# Redesigning a nanobody against a Sulfuricurvum protein

The target is a nucleotidyltransferase family protein from Sulfuricurvum sp.

Target sequence: MVATNDILVKLRELKPLLAERYALTRIGLFGSFARNEASESSDIDVVVEMEGKFRSYLEVQDLLEQSLSHKIDLIRLHDHMRPRFKNRILQEALYV

Starting nanobody, numbered sequentially rather than by an antibody scheme: EVQLVESGGGLVQAGGSLRLSCVASGITLSDSVNAWYRQPPGNERDWVATIVNSITAYADSVKGRFTVSRDNAKNTLYLQMNSLEPEDTATYYCWDLKKNIWGQGTLVTVSS

Structure prediction before any mutation:
Amino acid sequence: MVATNDILVKLRELKPLLAERYALTRIGLFGSFARNEASESSDIDVVVEMEGKFRSYLEVQDLLEQSLSHKIDLIRLHDHMRPRFKNRILQEALYV
Amino acid sequence: EVQLVESGGGLVQAGGSLRLSCVASGITLSDSVNAWYRQPPGNERDWVATIVNSITAYADSVKGRFTVSRDNAKNTLYLQMNSLEPEDTATYYCWDLKKNIWGQGTLVTVSS
Repeated sequence: MVATNDILVKLRELKPLLAERYALTRIGLFGSFARNEASESSDIDVVVEMEGKFRSYLEVQDLLEQSLSHKIDLIRLHDHMRPRFKNRILQEALYV
Repeated sequence: EVQLVESGGGLVQAGGSLRLSCVASGITLSDSVNAWYRQPPGNERDWVATIVNSITAYADSVKGRFTVSRDNAKNTLYLQMNSLEPEDTATYYCWDLKKNIWGQGTLVTVSS
């Protein structure tokens, strides 16, 4: 099972590429991996602030899945999210 | 054993060119994300370029001057550095994401 710290290190090293190609400004881990409660079947929950193009969202999801060799649940922060959901992510996430 | 070995560094005049190589053993580079980083004297390691599949990305400071590539048959990562500037002086490291390993580095010194 992949360790949370290993994921964070890989996200940190991927951040510059994502910033350059997708205008990414923040990336973090949340959900079960951030709470250290993940099982082998858990998806890796990743939160980003980046450009809102749907094609870019799909490309980042694919790149992260290839890079981490794991299923990724990618959430892009935006102003139209339900406030309580957004706030929970911001409080829970481990940003790199 | 998994190993990355950089080579091709040296002393070069401003405006010159160098090609760095990073030979991998015990791991297949084509299955991974690979990058070049550099550490200027007395500073932290800075990102230079990344390659994944056919996608490349570069730090603003090296765009148009540096090119990252891979030769999958030779399991080797390259960095072609043109129009070198004194600010490019650093130890250059290659990195593999899948194994999260670094080479030992190759020193590039650009004199004015």

All structures and binding effects here are computed estimates that only experiments could confirm.

## 1. Binder position 50

With leucine in place of Thr50, predicted engagement of the target falls sharply from the baseline, our starting nanobody. This CDR2 threonine rests against target Leu17, while the mutant has no reliably modelled binding position. Leucine may be too bulky here.

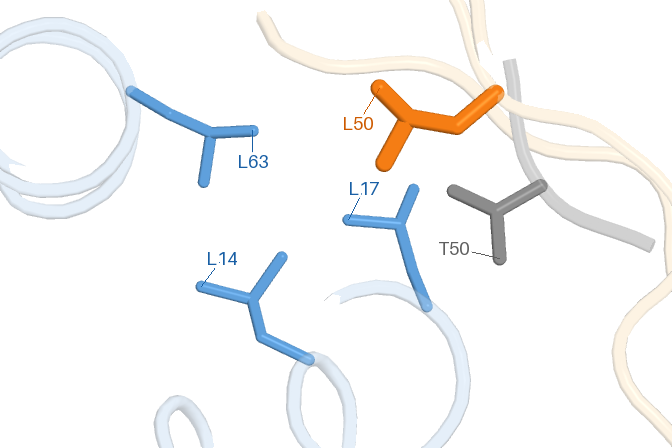
Leucine (orange) in place of binder Thr50 (gray), with target Leu14, Leu17 and Leu63 (blue). The close-ups each come from a single predicted structure, whose polar contacts are dashed; the discussion ignores those that don't recur across predictions.

## 2. Binder positions 52 and 98

Glycine in place of Val52 and asparagine in place of Lys98 are together a large step backward in predicted binding. Val52 in CDR2 grazes target Leu17, Leu63 and Gln66, and Lys98 in CDR3 grazes target Lys10 and Ser69. Such light contacts hardly explain the loss, and the mutant's own are uncertain. Glycine might loosen the loop.

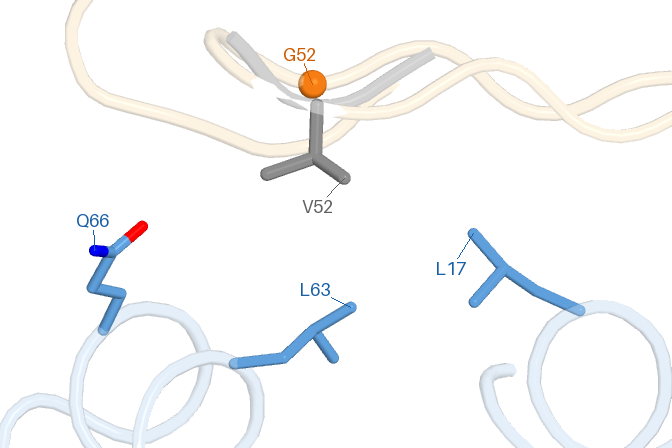
Glycine in place of Val52, overlaid on the baseline pose, with target Leu17, Leu63 and Gln66.

## 3. Binder positions 33, 55 and 58

With isoleucine in place of Val33, histidine in place of Ile55 and phenylalanine in place of Tyr58, the binder is predicted to badly underperform the baseline. Val33 in CDR1 meets target Leu14, while in CDR2, Ile55 leans on target Arg21 and Tyr58 skims target Glu20. The new shapes may disturb this packing, but the model is too uncertain to say.

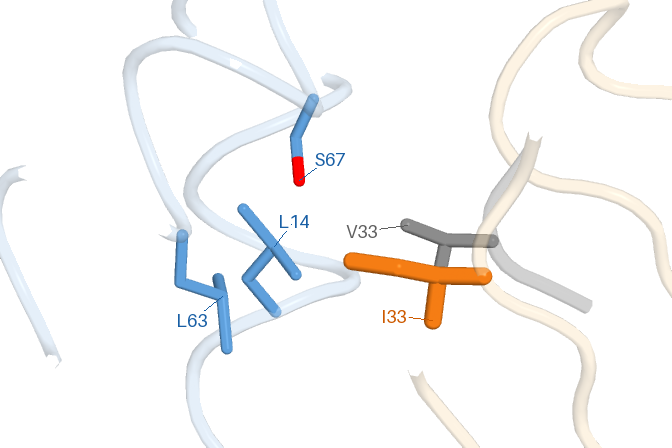
Isoleucine in place of Val33, with target Leu14, Leu63 and Ser67.

## 4. Binder positions 33, 54 and 97

Isoleucine in place of Val33, aspartate in place of Ser54 and phenylalanine in place of Leu97 appear to compromise modelled binding. Val33 and CDR3's Leu97 both touch target Leu14, whereas Ser54 in CDR2 has no lasting contact. The new arrangement is unresolved, though enlarging both neighbours of target Leu14 could crowd it.

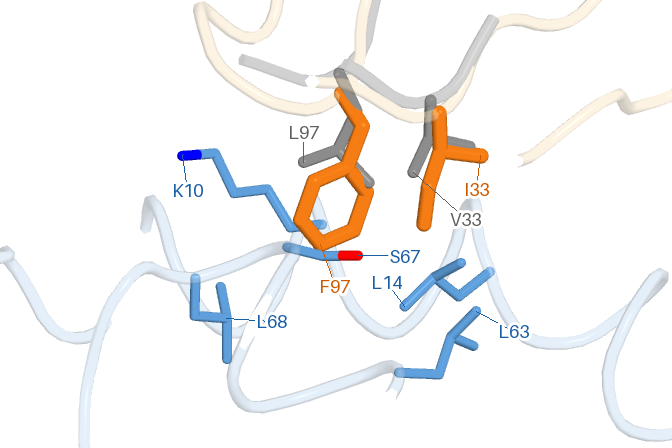
Phenylalanine in place of Leu97 and isoleucine in place of Val33, with target Lys10, Leu14, Leu63 and Ser67.

## 5. Binder positions 50, 53 and 100

Consider isoleucine in place of Thr50, with tyrosine in place of both Asn53 and Asn100. Predicted affinity drops far below the baseline, leaving no trustworthy complex. The mutations put at risk Thr50's fit against target Leu17 and a hydrogen bond from CDR2's Asn53 to target Gln66. Asn100 in CDR3 only brushes target Val9.

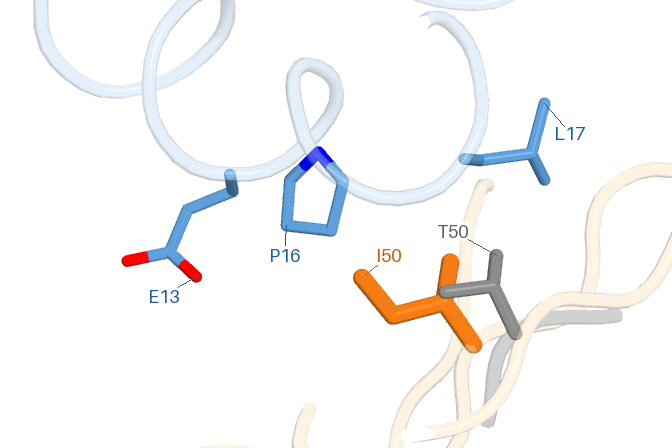
Isoleucine in place of Thr50, with target Glu13, Pro16 and Leu17.

## 6. Binder position 97

Valine in place of Leu97 is a major predicted setback. Leucine reaches target Lys10, Leu14 and Ser67, but the mutant cannot be placed with confidence. Valine is shorter and branches nearer the backbone, so it probably fills this space poorly despite being hydrophobic too.

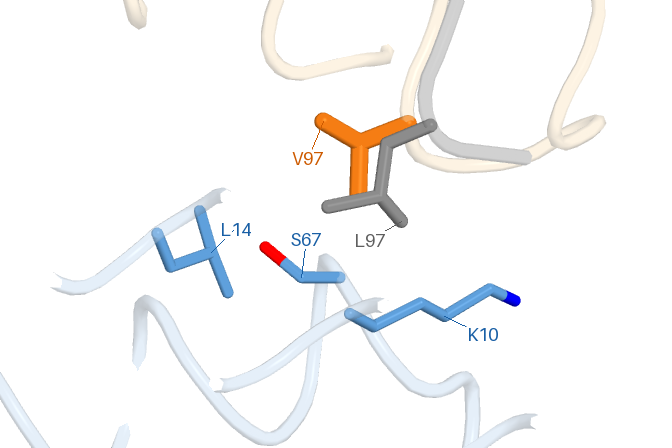
Valine in place of Leu97, with target Lys10, Leu14 and Ser67.

## 7. Binder position 58

With lysine in place of Tyr58, predicted engagement persists essentially unchanged, and the mutation is not kept. Either side chain only skims target Glu20. An opposite charge seems to offer little when the contact is this marginal.

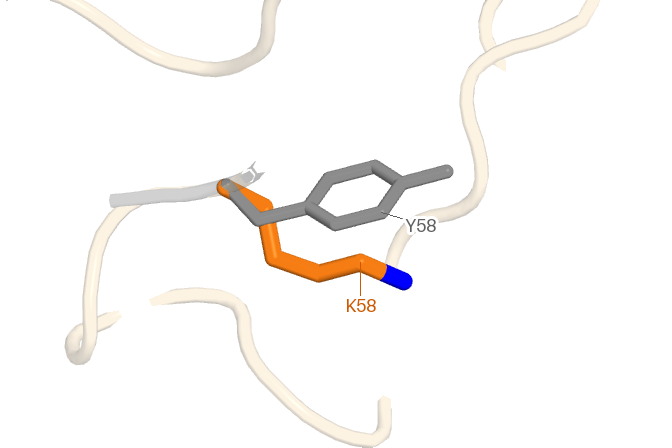
Lysine in place of Tyr58, with no target residue close enough to show.

## 8. Binder positions 33, 57 and 97

Alanine in place of Val33, histidine in place of Ala57 and isoleucine in place of Leu97 set predicted binding far back. In the baseline, Val33 and Leu97 cover target Leu14, and Ala57 in CDR2 sits against target Leu17 and Glu20. The new contacts are unclear, but isoleucine shares valine's early branching and may fit position 97 poorly for the same reason.

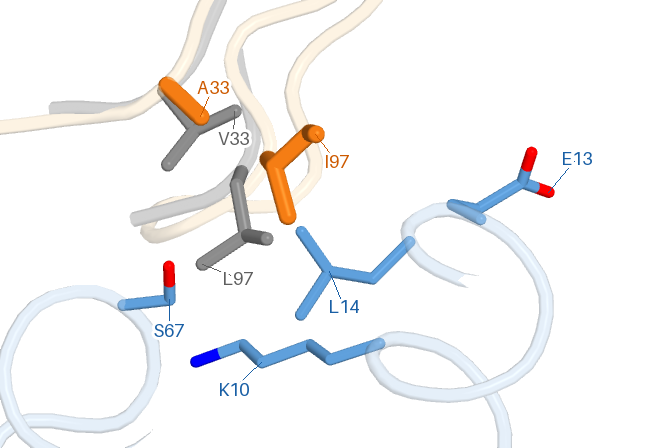
Isoleucine in place of Leu97 and alanine in place of Val33, overlaid on the baseline pose, with target Lys10, Glu13, Leu14 and Ser67.

## 9. Binder positions 55, 97 and 100

With leucine in place of Ile55, phenylalanine in place of Leu97 and lysine in place of Asn100, the binder is expected to underperform the baseline. Side chains that meet target Arg21 and Leu14 change shape, and no dependable pose emerges. The added lysine might also be repelled by target Lys10, though its effect is not isolated.

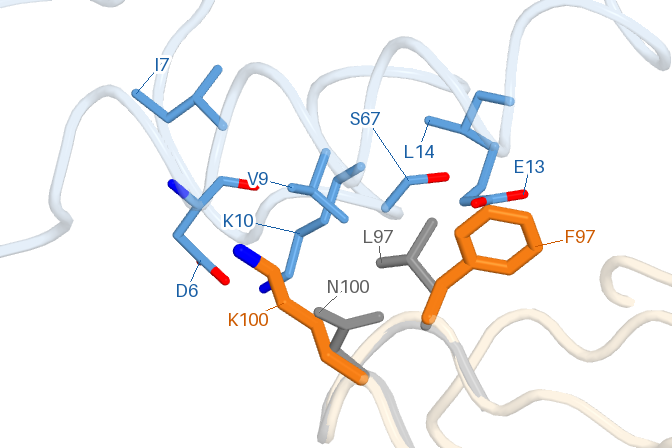
Phenylalanine in place of Leu97 and lysine in place of Asn100, overlaid on the baseline pose, with target Asp6, Val9, Lys10 and Leu14.

## 10. Binder positions 33 and 50

Serine in place of Val33 and valine in place of Thr50 appear to severely compromise computed binding. The first removes nonpolar surface beside target Leu14, and the second removes a hydroxyl from the residue meeting target Leu17. With the mutant's placement in doubt, either could be responsible.

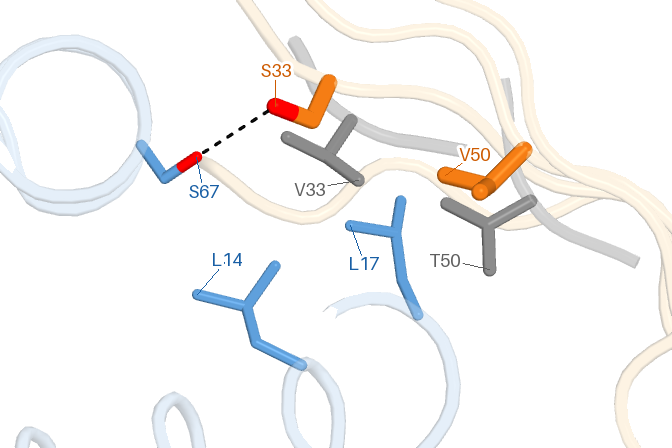
Valine in place of Thr50 and serine in place of Val33, with target Leu14, Leu17 and Ser67.

## 11. Binder positions 50 and 95

Consider serine in place of Thr50 and arginine in place of Trp95. Predicted affinity is greatly lowered. Trp95 in CDR3 lies against target Glu13, and although arginine could in principle pair with that acid, no convincing complex forms in the model. Losing the broad ring may matter, as may trimming the side chain beside target Leu17.

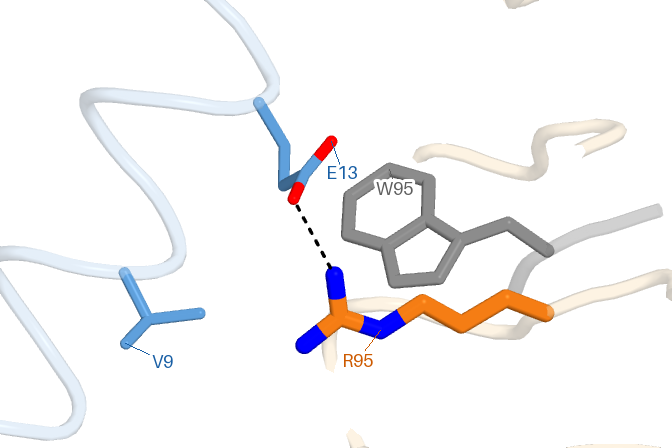
Arginine in place of Trp95, with target Val9 and Glu13.

## 12. Binder positions 55 and 99

Lysine in place of Ile55 and alanine in place of Lys99 add up to a large predicted setback. Lys99 in CDR3 has no consistent target partner, whereas Ile55 rests on target Arg21. A positive charge there could repel the arginine, but the mutant's geometry is too uncertain to confirm it.

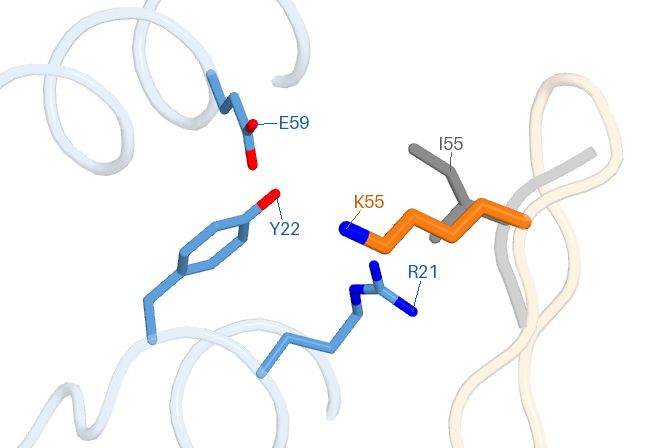
Lysine in place of Ile55, overlaid on the baseline pose, with target Arg21, Tyr22 and Glu59.

## 13. Binder positions 56 and 100

With lysine in place of Thr56 and methionine in place of Asn100, predicted engagement intensifies, and both mutations enter the baseline. In CDR2, position 56 trades a backbone hydrogen bond with target Arg21 for a faint touch. Where asparagine only brushes target Val9, methionine settles against target Asp6, Val9 and Lys10. Its flexible, nonpolar chain suits the carbon-rich parts of that helix and plausibly drives the gain, although neither mutation is tested alone.

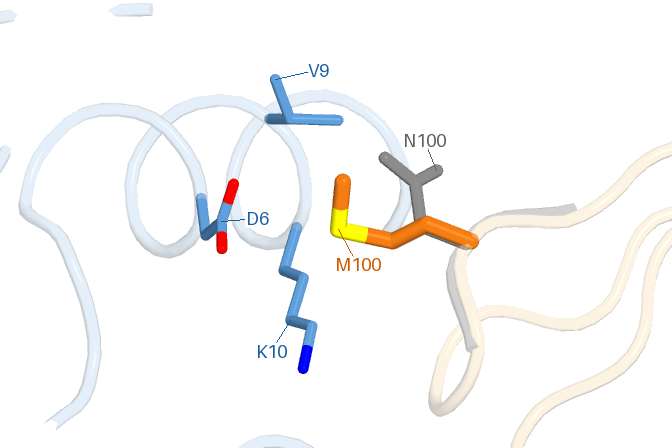
Methionine in place of Asn100, with target Asp6, Val9 and Lys10.

## 14. Binder position 100

Glutamate in place of Met100 is a long step backward from the new baseline in predicted binding. Methionine's contacts with target Asp6, Val9 and Lys10 give way to an ill-defined complex. A carboxylate is probably costly to bury against the valine and may be repelled by the aspartate. Methionine stays.

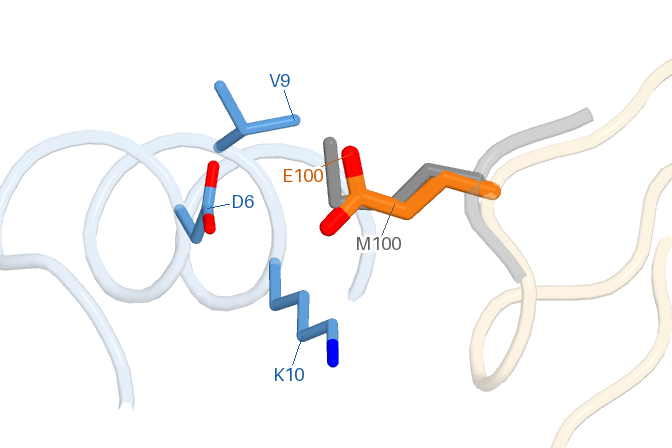
Glutamate in place of Met100, with target Asp6, Val9 and Lys10.

## 15. Binder positions 53, 57 and 97

With lysine in place of Asn53, tyrosine in place of Ala57 and phenylalanine in place of Leu97, the binder is predicted to far outperform the baseline. All three carry forward.

Phe97 keeps the baseline's contacts with target Lys10 and Leu14, adds Glu13 and Ser67, and makes a backbone hydrogen bond with Lys10. Tyr57 holds target Leu17 and exchanges Glu20 for Arg21. Position 53 loses its hydrogen bond to target Gln66.

Elsewhere in the binder, Val33 shifts from target Leu14 to Gln66, and Ile55 leaves target Arg21. In the framework, Trp47 gains target Glu20, and Tyr37's hydrogen bond moves to the backbone of target Glu13. The new rings may fill the interface better, but Phe97 also appears in mutants 4 and 9, so its company seems to matter.

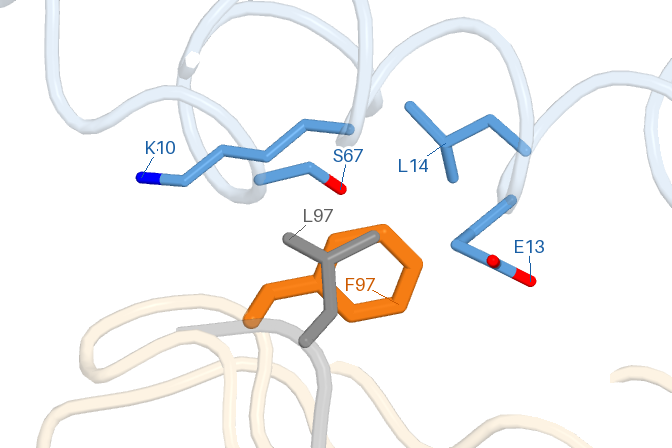
Phenylalanine in place of Leu97, with target Lys10, Glu13, Leu14 and Ser67.

## 16. Binder position 52

Threonine in place of Val52 appears to boost modelled binding and is kept. The baseline valine presses on target Gln66, while the similarly shaped but more polar threonine only grazes Leu63 and Gln66. The benefit may be indirect: binder Lys53 gains a backbone hydrogen bond with target Gln66, and binder Tyr57 now both leans on and hydrogen bonds to target Tyr22.

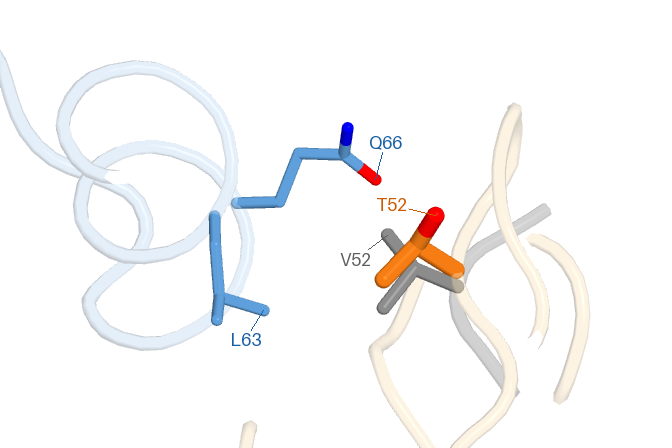
Threonine in place of Val52, with target Leu63 and Gln66.

## What this target wants

Mutant 16 is the best design overall, predicted to bind far better than the start. It carries Thr52, Lys53, Lys56, Tyr57, Phe97 and Met100.

Final sequence: EVQLVESGGGLVQAGGSLRLSCVASGITLSDSVNAWYRQPPGNERDWVATITKSIKYYADSVKGRFTVSRDNAKNTLYLQMNSLEPEDTATYYCWDFKKMIWGQGTLVTVSS

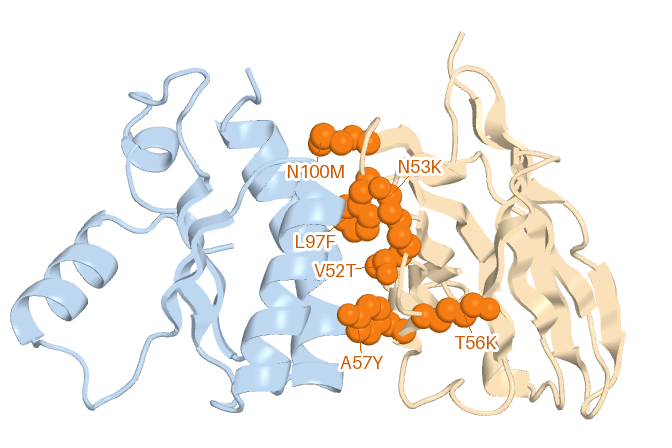
The final complex, with the target pale blue, the binder pale orange and the mutated side chains as orange spheres.

The predictions favor broad aromatic and nonpolar coverage of the target's helices. In CDR3, that means methionine at 100 against target Val9 and its neighbours, phenylalanine at 97 over target Lys10 and Leu14, and tryptophan at 95 against target Glu13. In CDR2, they favor threonine at 50 and 52, with tyrosine at 57 spanning target Leu17, Arg21, Tyr22 and Leu63. The gains with Tyr57, Phe97 and Met100 are seen only alongside other mutations.

The framework contributes too: binder Trp47 covers target Pro16, Leu17 and Glu20, while binder Tyr37, Arg45 and Trp102 engage target Glu13 through a hydrogen bond, a salt bridge and packing, respectively.

The clearest things to avoid in the binder are leucine at 50, valine at 97 and glutamate at 100, each of which causes a large predicted loss on its own. Keeping Val33 and Ile55 also looks prudent, though their replacements are tested only in combinations.